How does a small protein grip a surface that is greasy in one place and charged in the next? This site on a Streptomyces nuclear transport factor 2 family protein mixes aromatic rings and leucines with arginines and aspartates, so a binder must cover the former without leaving the latter short of polar partners.

The target: MKNPISRRSAVTAVVGAIAAATLTVAGTASADPQPGRGEHRVESQVQHNRRVAVAFLDLAFNKKQPEEAAKLYVGDEFIQHNPLSADGTGPFIAYVKWRTTLSPELNFDIKRVFGEKNLVAVHYKRTYDSADRGAAVMDIFRFEKGKIVEHWDVIQDIPETSANDNTMF

The starting binder, 69 residues long: DEDEELAAAAKEKAATYPDDDPKSYKGAAYNIYVDQKNKELPIDRSSMFYMSKKELKKYKKELKEFLKE

A model of the two together, with the target as the first chain:
Amino acid sequence: MKNPISRRSAVTAVVGAIAAATLTVAGTASADPQPGRGEHRVESQVQHNRRVAVAFLDLAFNKKQPEEAAKLYVGDEFIQHNPLSADGTGPFIAYVKWRTTLSPELNFDIKRVFGEKNLVAVHYKRTYDSADRGAAVMDIFRFEKGKIVEHWDVIQDIPETSANDNTMF
Amino acid sequence: DEDEELAAAAKEKAATYPDDDPKSYKGAAYNIYVDQKNKELPIDRSSMFYMSKKELKKYKKELKEFLKE
């Protein structure tokens, strides 16, 4: 079977490469078929940022741990563009605690995630409880060094009726 | 109006708390409800401060208790 060493954290330091030529033991030809190496795959920055945005929303809002979410996933700043919220993780944490106390069944049902460069957009349905029709939300996050540092959102109420049968998702 | 007086008192007391304290939001949501009731700024689920009628009753009770603290 192939060796799982195919990839993936094999950064070779070049330091000391000069010494590598000092002993060529007259070895027999390498007869062993080289087993395939399973290397760990290094995710791209965009792939990482997409994963972090989803994890942040899920941990803060669905699992109701906004302090831990901010600690793990938010960087040195949290610049806020929703006009009803102040900058910073402090106001973010306070809002989530207030909201989840008022609405203990708060749920973000994530539908789609998009990433490009240092931006991630997350499309989800937000419901406050099982009787709530909900809202369609797009959160946009800016990342620096793999951490969230800036947030925008657009929120649309889900109406009772629709001109089509496709839902807003 | 009793709702306007409650909202103003809650906003004043909430302003004495740091922004990272959940108590800082007790006035804001009720002020938005009062604006909706007066039809100056309608509120629906697009607002992060939206509350259902049941939630608003619960919240109003909590605000009155908060003002006694």

All structures and outcomes here are computer predictions, and none has been confirmed by experiment. Each round mutates the reference, the best binder so far, and is judged against it.

Q: Round 1 combines p.Tyr25Arg, p.Phe49Gly and p.Glu55Asp. Loop residues Tyr25 and Phe49 both touch target Tyr95 and Trp98, while Glu55, in helix 3, hydrogen-bonds to target Ser103. Is the trio predicted to be beneficial?

A: No, it is strongly detrimental, and no reliable complex emerges. Stripping two rings from an aromatic patch could be responsible, but the mutations cannot be separated.

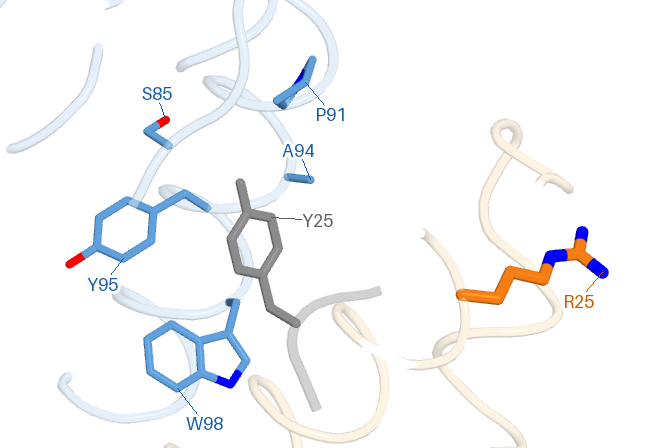
p.Tyr25Arg overlaid on the earlier pose near target Tyr95 and Trp98, with the old side chain gray, the new orange and the target blue. In every panel, a dashed line is a polar contact in that particular model; the discussion ignores those that don't recur across predictions.

Q: Round 2 makes p.Tyr59Arg in helix 3, where tyrosine rests against target Trp98. Is the predicted effect enhancing, neutral or detrimental?

A: Severely detrimental. The binder's placement becomes uncertain, perhaps because a flexible, charged chain replaces ring-to-ring packing poorly.

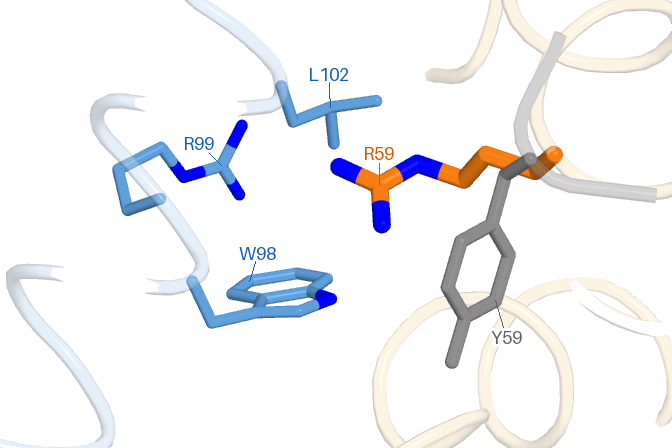
p.Tyr59Arg overlaid on the earlier pose beside target Trp98.

Q: Round 3 tries p.Met48Lys. This loop methionine touches target Leu84, Ser85 and Tyr95, and its backbone hydrogen-bonds to target Tyr95 and Arg99. Is the modelled variant a weaker or stronger partner?

A: Stronger, it appears, and it becomes the reference. Lysine keeps the backbone bonds and the packing on Leu84 and Tyr95, and adds a hydrogen bond to Ser85. Its carbon stem probably stands in for methionine while its amine satisfies a polar neighbour.

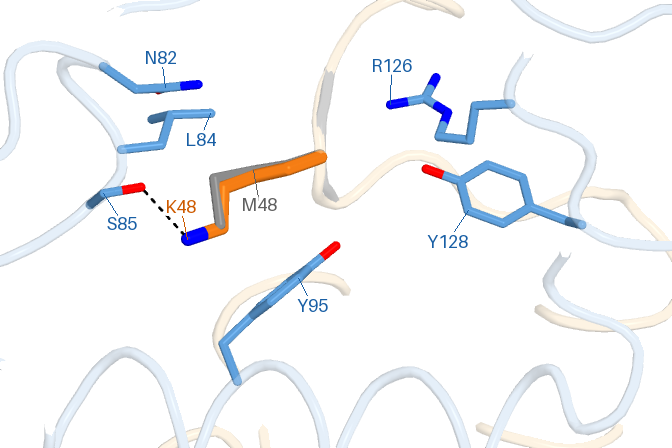
p.Met48Lys among target Leu84, Ser85 and Tyr95.

Q: Round 4 brings p.Asp19Trp, p.Tyr50Arg and p.Glu55Asn. Loop residues Asp19 and Tyr50 touch target Pro91 and Tyr128 respectively, and Glu55 now forms a salt bridge with target Arg99. Is predicted affinity likely to rise or fall?

A: Likely to fall steeply, with no dependable pose. Asparagine cannot form that salt bridge, though either other mutation may matter as much.

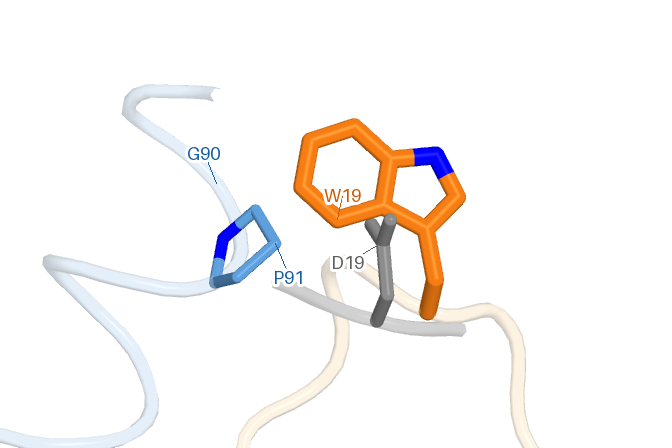
p.Asp19Trp overlaid on the earlier pose near target Gly90 and Pro91.

Q: Round 5 isolates p.Tyr50Gly. Besides leaning on target Tyr128, this tyrosine hydrogen-bonds through its backbone to target Arg99. Does glycine favour or disfavour predicted binding?

A: Disfavours it heavily, leaving the complex poorly defined. Glycine removes the ring and probably loosens the loop that presents the backbone bond.

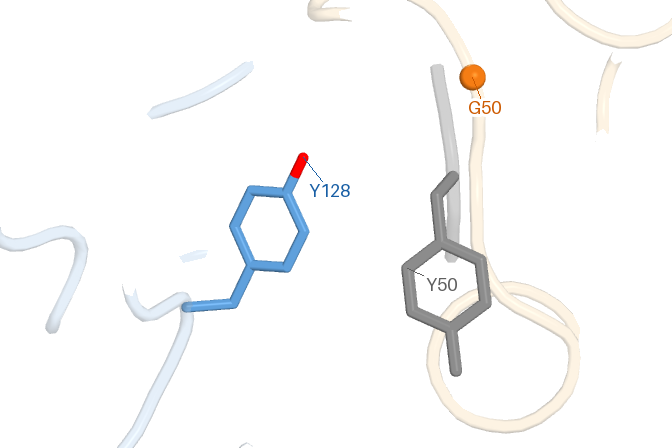
p.Tyr50Gly beside target Tyr128.

Q: Round 6 makes p.Arg45Lys. This loop arginine forms salt bridges with target Asp132 and Asp157, close to target Arg133. Can the swap be expected to benefit binding?

A: No, it is highly detrimental, and no convincing arrangement is found. The charge survives, but a single amine presumably cannot span two carboxylates as arginine's broad guanidinium group does.

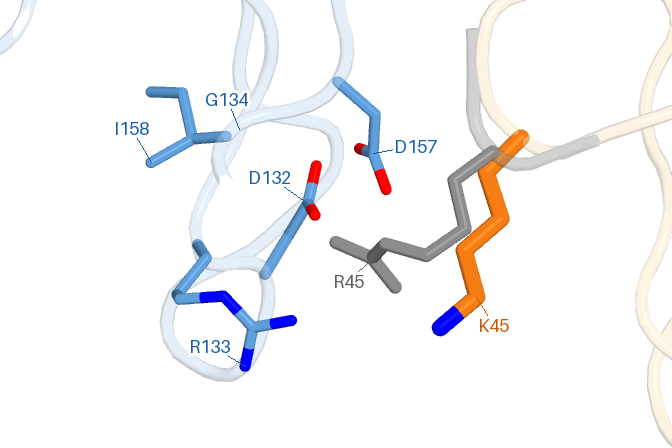
p.Arg45Lys near target Asp132, Arg133 and Asp157.

Q: Round 7 tests p.Tyr59Asn. In the reference, Tyr59 hydrogen-bonds to target Trp98 and packs against both it and target Leu102. How should the computed effect be classified?

A: Detrimental, by a wide margin. Asparagine keeps the hydrogen bond but loses the packing. Binder Met51 reaches Trp98, yet binder residues 19, 20 and 22 lose contacts, suggesting that the disturbance spreads across the interface.

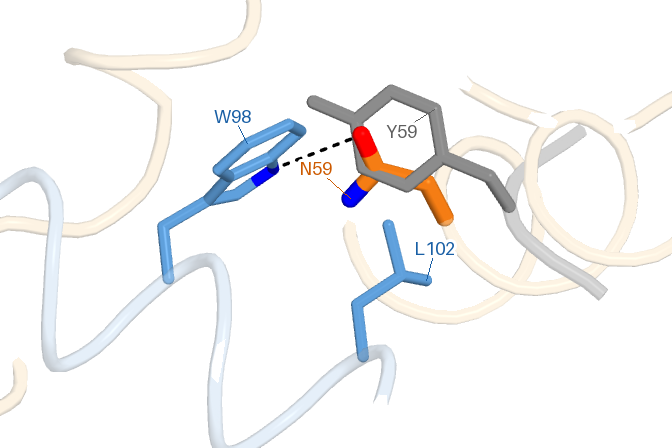
p.Tyr59Asn beside target Trp98 and Leu102.

Q: Round 8 joins p.Asp21Met, p.Phe49Trp and p.Glu55Met. Loop residue Asp21 grazes target Ala94, Phe49 nestles against target Leu84, Tyr95 and Trp98, and Glu55 pairs with target Arg99. Is this a weaker or stronger predicted partner?

A: Much weaker, it appears, without a trustworthy pose. Tryptophan may crowd the patch and methionine forfeits the salt bridge, but neither is tested alone.

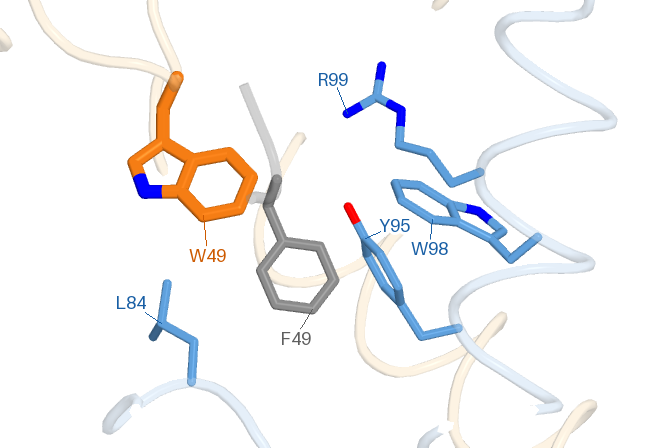
p.Phe49Trp overlaid on the earlier pose among target Leu84, Tyr95 and Trp98.

Q: Round 9 reverses a charge with p.Glu55Lys. The glutamate contacts target Arg99, Leu102 and Ser103, but also lies near the negatively charged target Asp129. Should we expect affinity to be gained or lost?

A: Lost, and substantially; the binder finds no settled position. Pairing with Arg99, which lysine would repel, seems to outweigh any relief near Asp129.

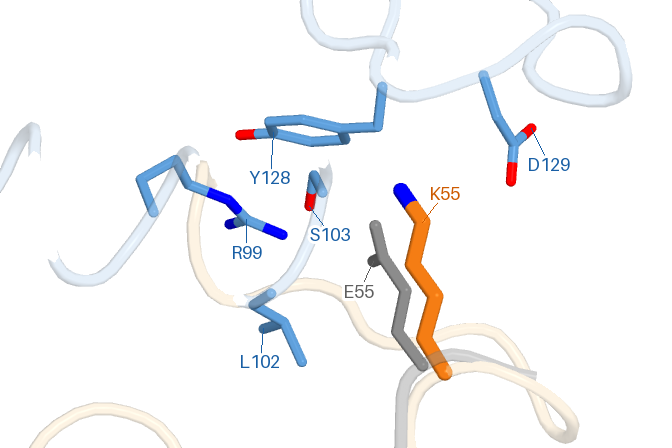
p.Glu55Lys overlaid on the earlier pose near target Arg99 and Asp129.

Q: Round 10 groups p.Pro22Ala, p.Tyr50Phe and p.Tyr59His. Loop residue Pro22 touches target Lys97 and Trp98, Tyr50 meets target Tyr128, and Tyr59 meets target Trp98 and Leu102. Does the modelling favour this set?

A: It disfavours it sharply, and the docking is unresolved. Individually modest changes may add up, although one alone could be to blame.

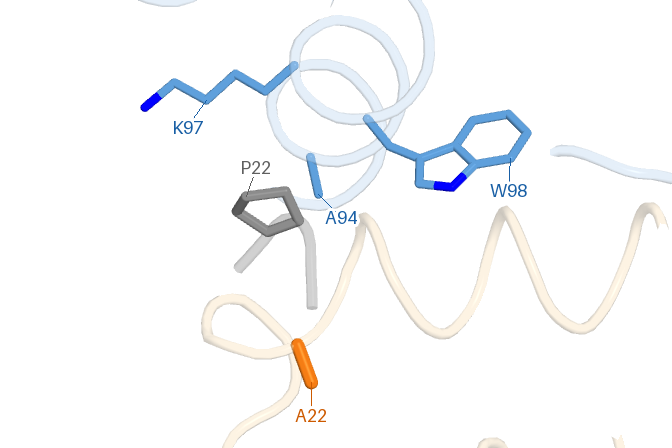
p.Pro22Ala overlaid on the earlier pose near target Lys97 and Trp98.

Q: Round 11 combines p.Asp19Ala, p.Gln36Arg and p.Tyr59Asn. Asp19 touches target Pro91, Gln36 in helix 2 has no lasting target contact, and Tyr59 lies against target Trp98 and Leu102. Is the combination predicted to be beneficial?

A: Yes, it is, and all three enter the reference. Ala19 still touches Pro91, Arg36 makes no stable contact, and Asn59 only brushes its neighbours. Binder Tyr25 gains packing on target Pro91, and binder Lys58 on target Leu102. Since p.Tyr59Asn alone fared badly, context evidently matters, but the contacts do not reveal which mutation compensates.

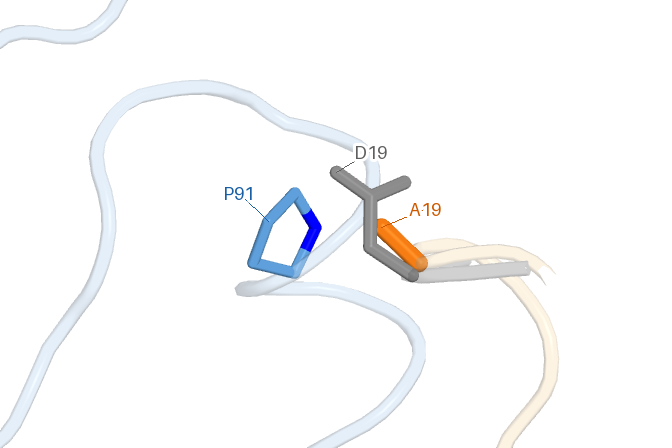
p.Asp19Ala beside target Pro91.

Q: Round 12 repeats p.Arg45Lys in this new background, where arginine still bridges target Asp132 and Asp157. Is the predicted effect enhancing, neutral or detrimental?

A: Very detrimental. Lysine keeps a backbone bond to target Arg126 but loses both salt bridges and remains near the positive target Arg133. Packing gained by binder Ile32 and Met51 does not offset this, supporting the idea that arginine's shape matters.

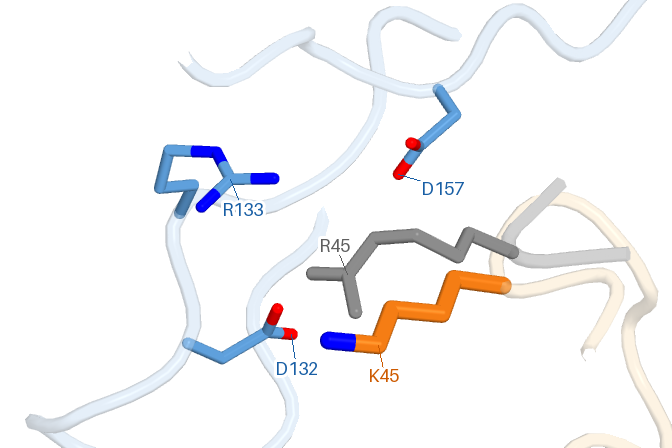
p.Arg45Lys with target Asp132, Arg133 and Asp157.

Q: Round 13 makes p.Asp20Thr, at a loop position touching target Gly90. Is the modelled partner weaker or stronger?

A: Apparently neither, so Asp20 stays. Threonine makes the same contact, which probably needs no particular charge.

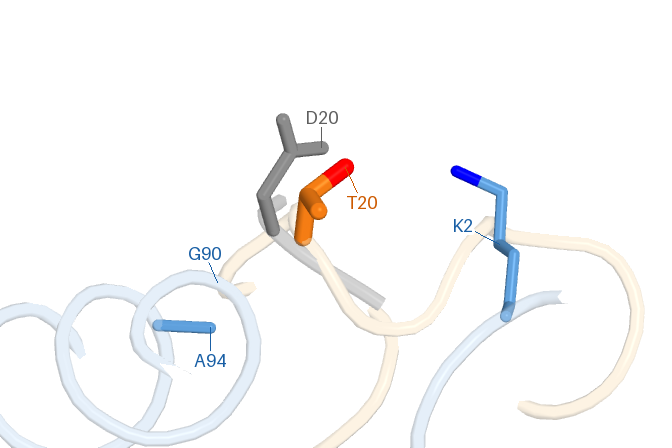
p.Asp20Thr near target Gly90 and Ala94.

Q: Round 14 introduces p.Lys48Pro. The lysine hydrogen-bonds to target Ser85, and through its backbone to target Tyr95, Arg99 and Tyr128. Is a gain or loss of affinity expected?

A: A large loss, with no credible bound structure. Proline lacks both lysine's reach and a backbone NH, and may bend the loop away from these partners.

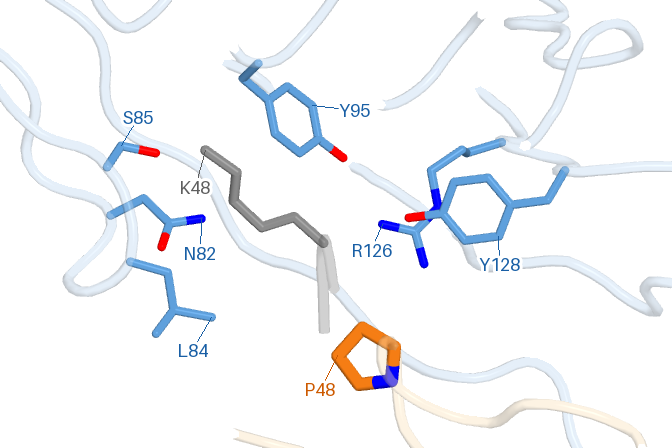
p.Lys48Pro overlaid on the earlier pose near target Ser85, Tyr95 and Tyr128.

Q: Round 15 tries p.Tyr50Asn, replacing the ring that lies on target Tyr128. Does this favour or disfavour computed binding?

A: Disfavours it greatly, and the pose is again uncertain. Asparagine is less flexible than glycine yet also suffers, pointing to the missing tyrosine side chain as the likely cause.

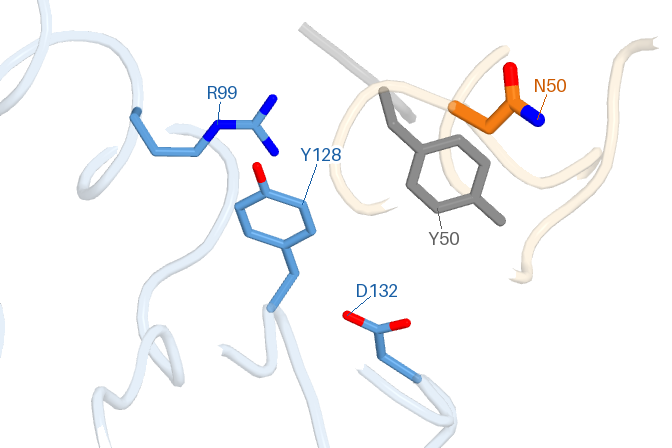
p.Tyr50Asn overlaid on the earlier pose near target Arg99 and Tyr128.

Q: Round 16 makes p.Ala19Gln, p.Ser46Asn and p.Lys48Ser. Ala19 touches target Pro91, loop residue Ser46 touches target Ile155, and Lys48 reaches target Leu84, Ser85 and Tyr95. Can these be expected to help?

A: No, they are deeply detrimental together, yielding no clear complex. Serine may be too short to fill position 48, though its share is unknown.

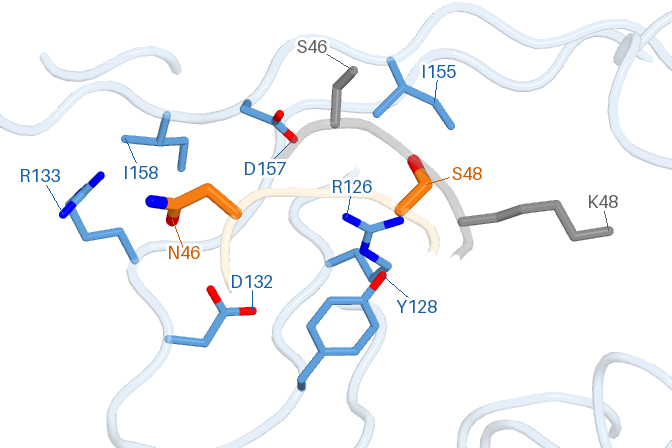
p.Lys48Ser and p.Ser46Asn near target Arg126, Tyr128 and Ile155.

Q: Round 17 tests p.Tyr25Met. The tyrosine hydrogen-bonds to the backbone of target Pro91 and packs against target Pro91, Ala94, Tyr95 and Trp98. How does the predicted effect classify?

A: Enhancing, and Met25 joins the reference. It retains Ala94, Tyr95 and Trp98 but gives up Pro91, while binder Arg45 loses its backbone bond to target Arg126. A pliable nonpolar chain may fit this helix face better, though the contacts alone do not explain the gain.

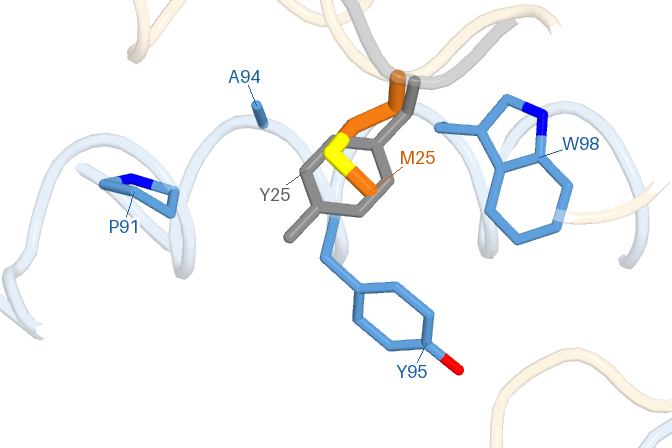
p.Tyr25Met among target Pro91, Ala94, Tyr95 and Trp98.

Q: Round 18 combines p.Ala19Ser, p.Met25Trp and p.Tyr50Trp. The outgoing residues touch, respectively, target Pro91, the target's Ala94, Tyr95 and Trp98, and target Tyr128. Is a weaker or stronger partner predicted?

A: Far weaker, it appears, and the binder shifts. Ser19 loses steady contact, Trp25 touches only target Gly90 and Ala94, and Trp50 keeps its backbone bond but leaves Tyr128. The bulkier rings may not fit, although no single mutation can be blamed.

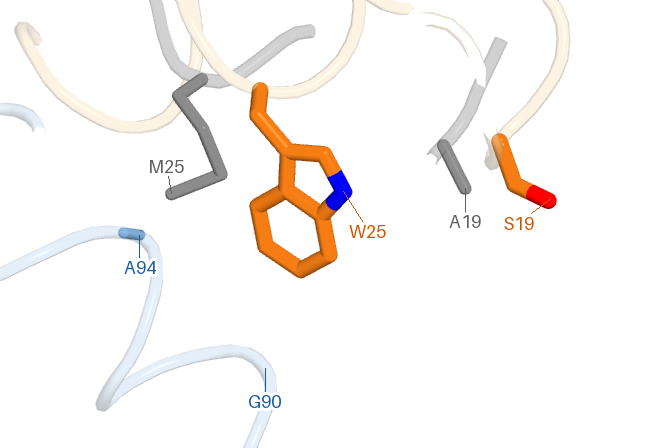
p.Met25Trp and p.Ala19Ser near target Gly90 and Ala94, with the old binder overlaid on the new pose.

The best design comes from round 17 and carries p.Asp19Ala, p.Tyr25Met, p.Gln36Arg, p.Met48Lys and p.Tyr59Asn. It is predicted to bind far better than the start, with a confidently modelled interface.

Its sequence: DEDEELAAAAKEKAATYPADDPKSMKGAAYNIYVDRKNKELPIDRSSKFYMSKKELKKNKKELKEFLKE

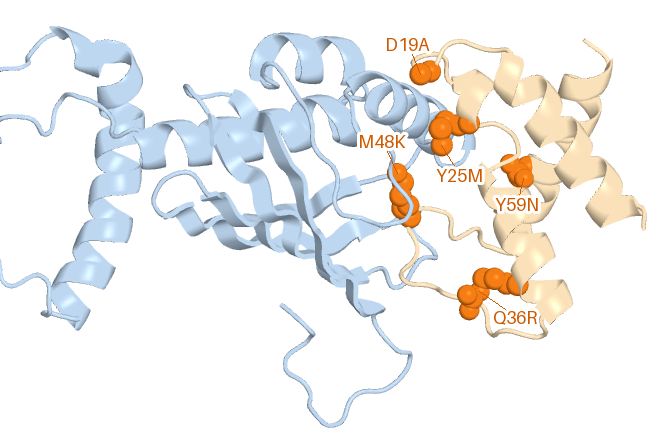
The final complex, with the target pale blue, the binder pale orange and the changed side chains as orange spheres.

So what does this target want? The predictions favour a binder loop with arginine at 45 to span target Asp132 and Asp157, lysine at 48 to pack on target Leu84 and Tyr95 while bonding to Ser85, and tyrosine at 50 against target Tyr128. The target's Tyr95 and Trp98 suit nonpolar cover from binder Met25 and Phe49, though the latter is never mutated alone. Binder position 55 favours glutamate facing target Arg99.

Binder position 20 accepts threonine, while 59 gives up tyrosine successfully only alongside other mutations. The predictions argue against lysine at 45 or 55, proline at 48, glycine or asparagine at 50, and arginine at 59. Added tryptophans also fare poorly, though they appear only in combinations.